The target is 6-carboxy-5,6,7,8-tetrahydropterin synthase from Rhodospirillales, possibly a single domain of it: MTVYHGFSFESARRLPRLPDSHICSRLHGNTFLLRVAVTGPVRESEGWVIDFAEVAARVEPVLAEIDHHYLNEVPGLENPTTENIAVWLWDRIATHLQGLSEIEIRENATTGCVYRGA

Our starting design is a 93-residue minibinder: GSAEFLRDAREFLALLEEIARRTKDPKLARELREMARAGREMLASRGRHYSEKSVISFFVILARAAASKVPDPRDRDRLRELKRRFIEYARQQ

In silico complex, binder last:
């Protein structure tokens, strides 16, 4: 059974490896929507896969490093594509959240990235 | 309120451009001018493409980033005060 918890964070970024003519090469803001998925058996005692409060407790400290930040100045996010943000988040969450199976990041209403680990 | 945020946002953008004109560091000048341009664009899009909360959050981000970069302690203090005000406006959303 797979369950998920949604989060959001506000960040500024620019994509420095794009040509200057590309709109994303310039500093801009995003409201990112994050979905963190956990896969495991439904526990007989509680009837859940995991307490969603535990998911939040593991994810929120990692989000605090990038929420309301200029991403290009965060170590490891010097080229902050949505894909690189997904990998950066995965690497910092996976060590503290057993059963992490998927991260989805939407950079707006219509475009996003899904990452399932290495 | 909204009027107070807009007044402080315009003061902040003017401060960024003032610091950019004074600095001897051409890299810093370019960064501050880019922040000022991005802030003006975000204000122009307010209520159409970006929520009030997202616009205010962007100004918190810019104020934090600018305060970390400027060498003059007086400029840093002015930027930190504006950051504090933007955080307060964001909490009111």

Its helix 2 lies against the target loop bearing Arg26 and Leu27. Its helix 3 crosses the target's strand residues Glu10 to Ala12 and the loop from His68 to Tyr70. All structures and outcomes here are computed, and none is measured in an assay.

Our first candidate carries A38Y, S54K and I61A. Binder Ala38 rests on target Leu27, Ser54 hydrogen-bonds to target Thr31, and Ile61 spans the strand and the His68 loop. Suppose I say these mutations impair recognition. True?

True: predicted recognition falls sharply, and no reliable pose emerges. Shrinking Ile61 may hollow out the interface, though any of the three could be responsible. The start remains our baseline, the design to beat.

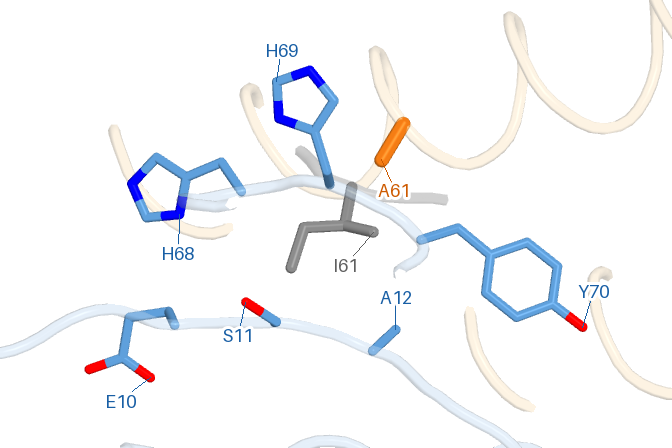
I61A beside target Glu10 to Ala12 and His68 to Tyr70, with the old side chain gray, the new one orange and target residues blue. Each close-up shows one of several predicted models, with close polar atoms joined by dashes; some don't hold up in repeat predictions, and the text doesn't count them.

Binder Met35 grazes target Leu27, while Ser57 lies against target Glu10 and hydrogen-bonds to His68. Is M35F with S57D worth synthesizing for tighter binding?

Likely yes: predicted binding improves, and this becomes the baseline. Phe35 meets both Leu27 and Tyr70 of the target, so its ring plausibly bridges the two loops. Asp57 keeps serine's contacts despite the negative target Glu10 nearby. We cannot separate their contributions.

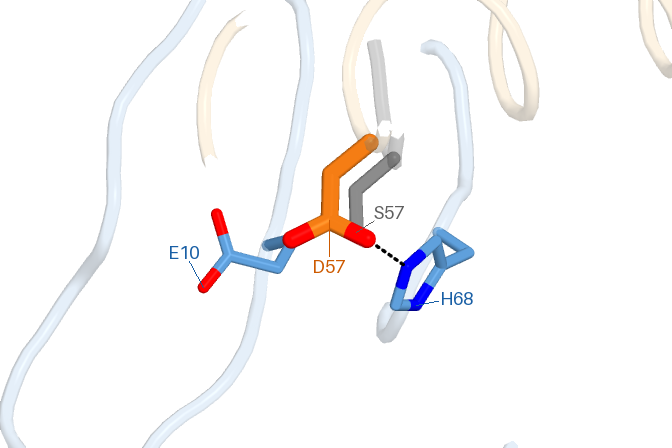
S57D with target Glu10 and His68.

Now take S54K, S68K and A90L. Binder Ser54 only brushes target Thr31 at this point, and Ser68 and Ala90 have no lasting contact. True or false: this candidate outperforms the baseline?

True, by prediction, and all three carry forward. Lys54 skims target Gly29 to Thr31, Leu90 on helix 4 just reaches target His68, and Lys68 stays free. Binder Phe58 gains contact with target Leu27, but these modest shifts offer no clear explanation.

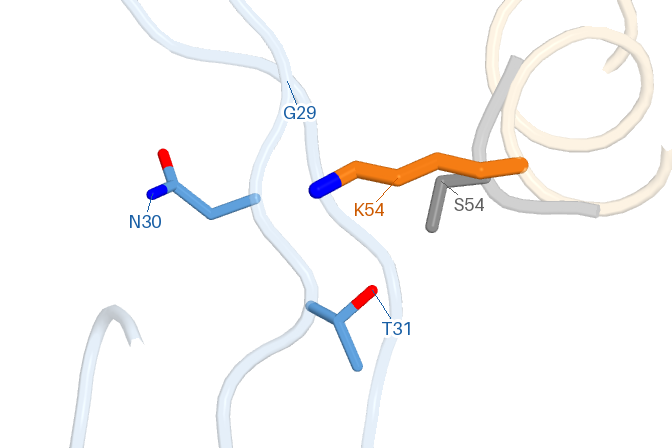
S54K with target Gly29, Asn30 and Thr31.

Binder Lys69 forms a salt bridge with target Glu73. Is binding better or worse after K69A?

Neither: it is expected to be similar, and the baseline stays. The bridge goes, but so does the close approach of binder Glu31 to target Glu73, so lost attraction and lost repulsion may cancel.

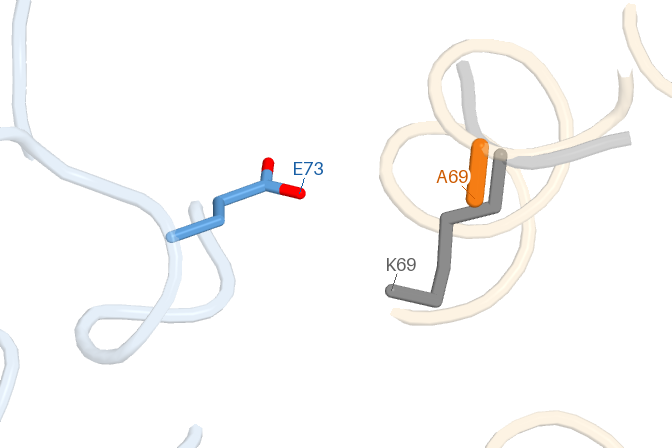
K69A with target Glu73.

Consider D57T, I61L and A65G on helix 3. Binder Asp57 hydrogen-bonds to target His68, Ile61 nestles between strand and loop, and Ala65 touches target Tyr70. The claim is that recognition suffers. Does it hold?

It does: the predicted loss is large, with no dependable pose. Leucine's different branching may fit poorly, or glycine may loosen the helix. We keep the baseline.

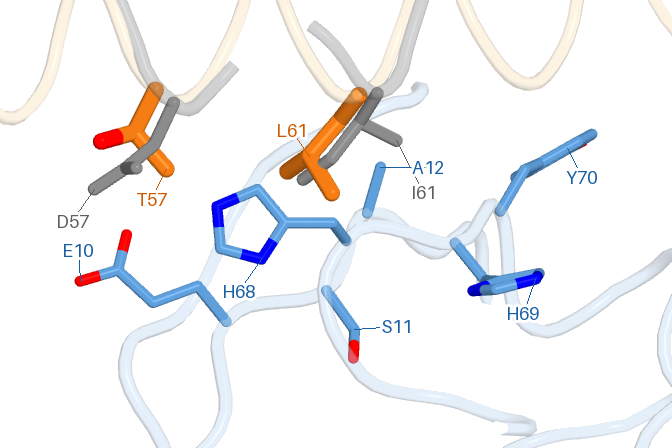
I61L and D57T with target Glu10 to Ala12 and His68 to Tyr70.

Binder Glu31 sits near target Glu73, and Lys53 grazes target Glu10. Binder Arg37 lies against target Arg26 and hydrogen-bonds to the Leu27 backbone. Is a candidate with E31D, R37Y and K53I worth making?

No, it is predicted to bind far worse. None of the new side chains holds a contact, and binder Val60 leaves target His68. Relieving two like-charge pairs and bridging binder Glu34 to target Arg14 apparently cannot compensate.

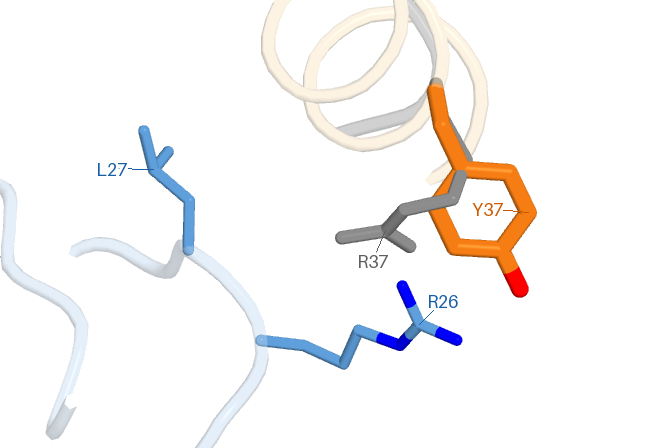
R37Y with target Arg26 and Leu27.

Binder Phe35 and Ala38 both touch target Leu27, with Phe35 also reaching Tyr70. True or false: F35A with A38L beats the baseline?

False: the modelled candidate does far worse and finds no convincing pose. Bulk at position 38 probably cannot replace the ring at 35, and may itself crowd the loop.

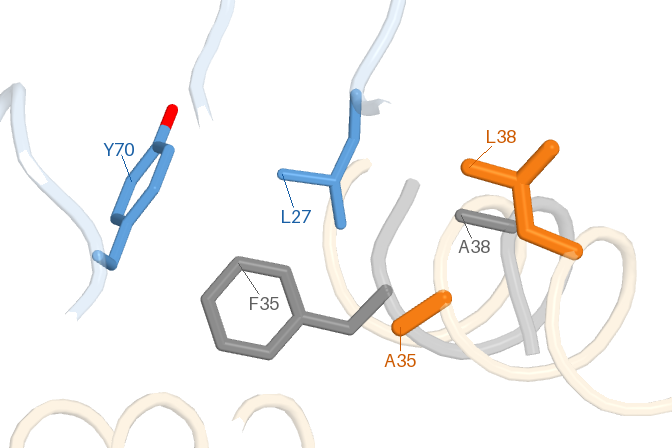
A38L and F35A with target Leu27 and Tyr70.

Binder Lys54 lightly touches target Gly29 to Thr31, and Leu62 just reaches target Leu27. Better or worse after K54Y and L62Y?

Much worse, the prediction says. Tyr54 remains a light contact and Tyr62 settles on target Leu27, while binder Phe58 loses target Leu27 and His28. The added rings may disturb how helix 3 sits.

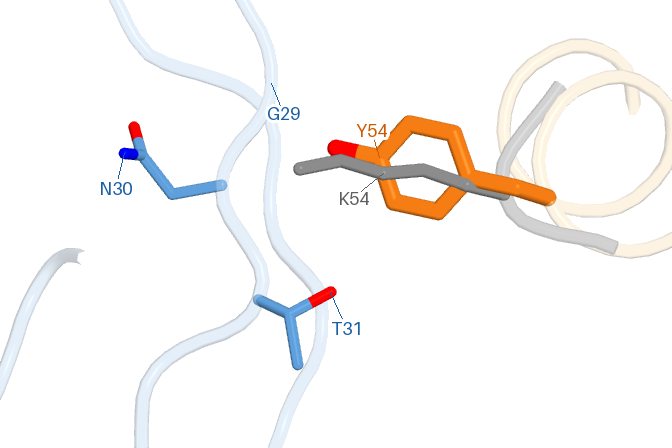
K54Y with target Gly29, Asn30 and Thr31.

Next come E31A, A38M and L62V. Binder Glu31 neighbors target Glu73, Ala38 rests on target Leu27, and Leu62 brushes that leucine. Is it true that these mutations impair recognition?

Yes, severely in the computed result. Met38 still touches target Leu27, but Ala31 and Val62 hold nothing, and binder Phe58 loses target His28 and Gly29. As before, a larger residue at 38 may push against the loop.

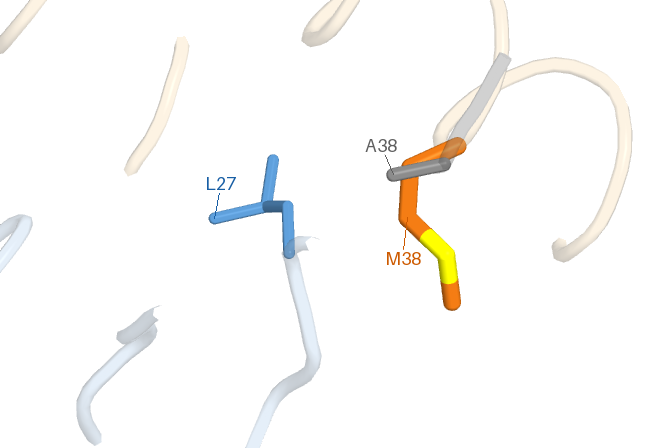
A38M with target Leu27.

Binder Ile61 lies between strand and loop, Arg64 hydrogen-bonds to the target's His68 backbone, and Lys69 pairs with target Glu73. Would you synthesize I61Y, R64H and K69R for tighter binding?

Better not: expected binding is far weaker, with no trustworthy pose. Tyrosine may be too large for its place, and histidine too short to reach the backbone.

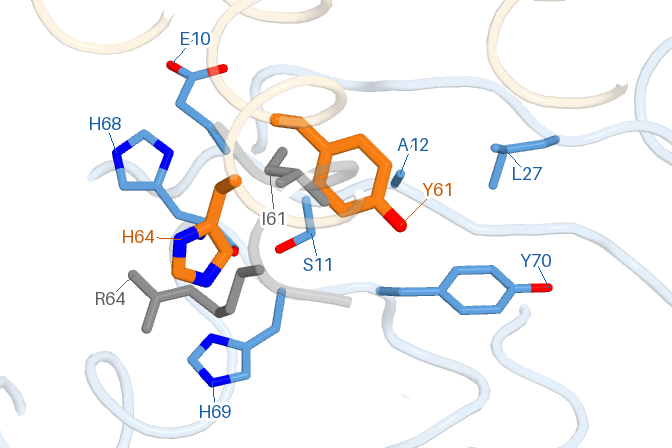
I61Y and R64H with target Glu10 to Ala12, Leu27 and His68 to Tyr70.

Binder Glu34 hydrogen-bonds to the target's Leu27 backbone, Phe35 links target Leu27 and Tyr70, and Lys69 has its salt bridge. True or false: E34G, F35W and K69T together outperform the baseline?

False, they are predicted to fall far short. Trp35 keeps both partners and binder Lys68 takes over the bridge to target Glu73, but Gly34 loses hold of the loop. That loss, with glycine's flexibility, is a plausible cause, though not an isolated one.

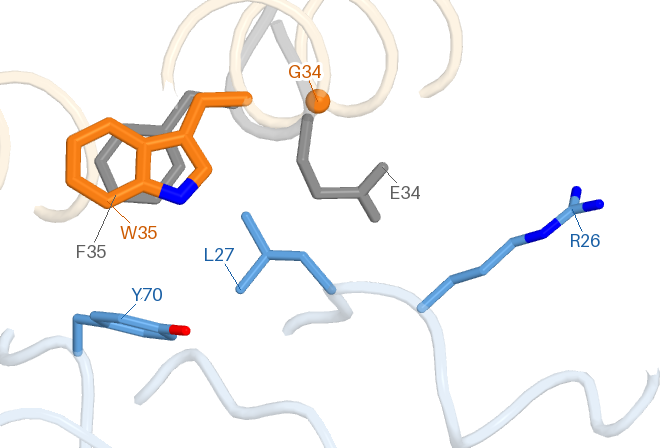
F35W and E34G with target Arg26, Leu27 and Tyr70.

K54L replaces a light contact with target Gly29 to Thr31, and I61H replaces the isoleucine between strand and loop. Does the binder fare better or worse?

Far worse, by prediction, and without a reliable pose. A polar ring probably suits this spot poorly. Alanine, leucine, tyrosine and histidine at 61 all accompany large losses, although always alongside other mutations.

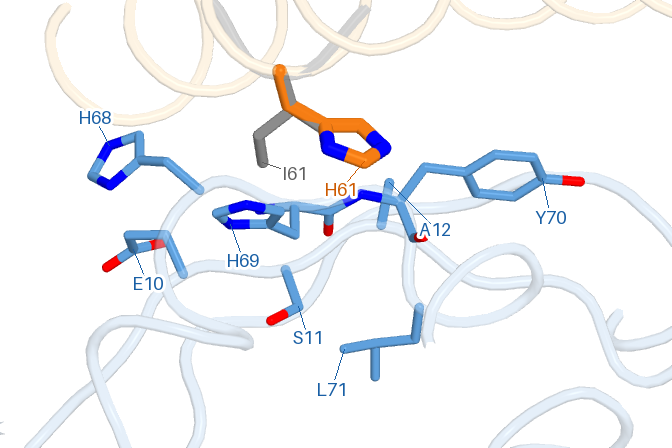
I61H, laid onto the baseline's pose, with target Glu10 to Ala12 and His68 to Leu71.

Binder Arg37 touches the like-charged target Arg26 and bonds to the Leu27 backbone. I claim R37Q impairs recognition. True?

Not true: predicted recognition holds about steady, and the baseline stays. Gln37 makes no lasting contact, while binder Glu34 trades its backbone bond for a salt bridge with target Arg14. The arginine seems dispensable.

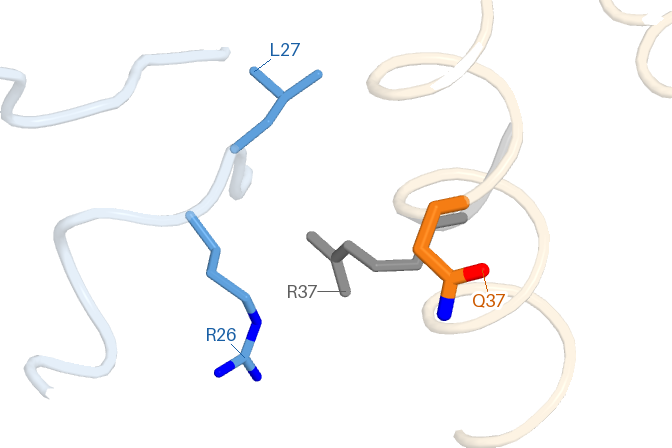
R37Q with target Arg26 and Leu27.

Binder Met42, on helix 2, has no steady partner on the target. Is M42Y worth making?

Likely so: computed binding improves, giving a new baseline. Tyr42 hydrogen-bonds to the backbone of target Gly29, and binder Lys69 gains contact with target Tyr70. Here one mutation earns the credit, probably because its rigid ring holds a hydroxyl within reach of the backbone.

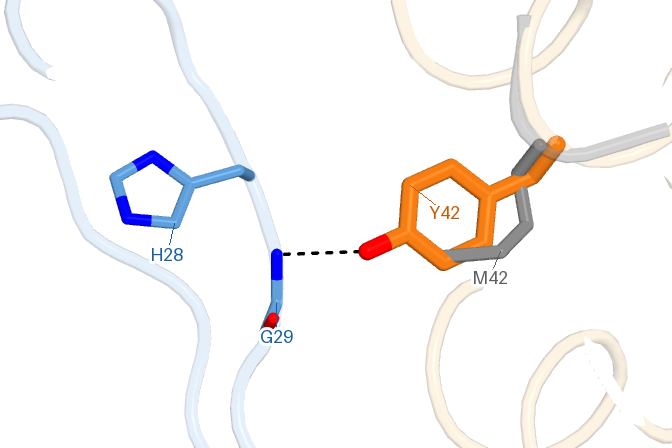
M42Y with target His28 and Gly29.

Binder Arg30 makes no regular contact, whereas Phe58 lies against target Ala12 and Leu27 to Gly29. True or false: R30A with F58L outperforms the baseline?

True in the prediction, and both carry forward. Ala30 stays free and Leu58 only grazes target Ala12 and Leu27, but binder Leu62 now settles on Leu27 and binder Lys53 forms a salt bridge with target Glu10. The smaller residue may let its neighbors seat better, or alanine may stabilize helix 2.

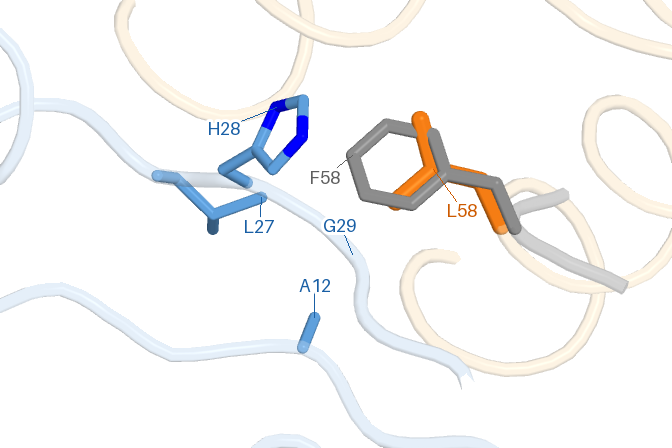
F58L with target Ala12, Leu27, His28 and Gly29.

Binder Phe35 still joins target Leu27 and Tyr70, while Glu41 has no steady contact in this baseline. Better or worse after F35I and E41D?

Worse, as modelled, so neither is kept. Ile35 merely brushes target Leu27 and misses Tyr70, Asp41 grazes target Arg26, and the salt bridge to target Glu10 disappears. Isoleucine probably lacks the ring's reach.

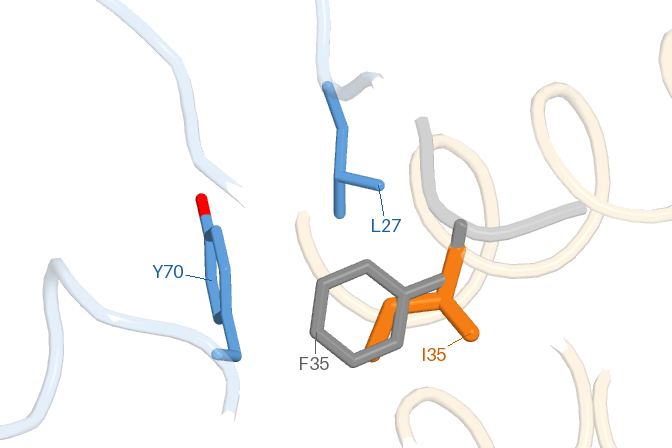
F35I with target Leu27 and Tyr70.

The best design carries R30A, M35F, M42Y, S54K, S57D, F58L, S68K and A90L, and is predicted to bind far better than the start, with a confidently modelled interface: GSAEFLRDAREFLALLEEIARRTKDPKLAAELREFARAGREYLASRGRHYSEKKVIDLFVILARAAAKKVPDPRDRDRLRELKRRFIEYLRQQ

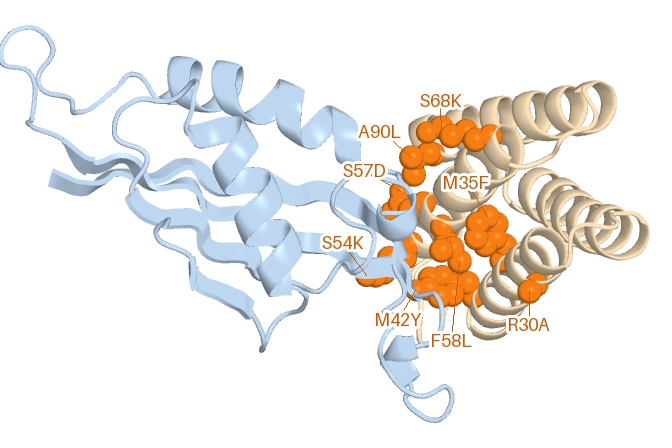
The final complex, with the target pale blue, the binder pale orange and side chains that differ from the start as orange spheres.

So what does this target want? On binder helix 2, the predictions favor phenylalanine at 35 to span target Leu27 and Tyr70, Glu34 and a small Ala38 against Leu27, and tyrosine at 42 to bond with the target's Gly29 backbone. On helix 3, they favor Ile61 between strand and loop, Asp57 and Arg64 bonding to target His68, Ala65 against target Tyr70, and Lys53 paired with target Glu10. Leucines serve at 58 and 62, while 37 and 69 each tolerate a neutral replacement.

The predictions disfavor replacing Ile61, enlarging Ala38, removing the ring at 35, adding tyrosines at 54 and 62 together, and putting glycine in the contact helices. Those warnings come from combined mutations, so the clearest single lesson is the predicted gain from tyrosine at 42.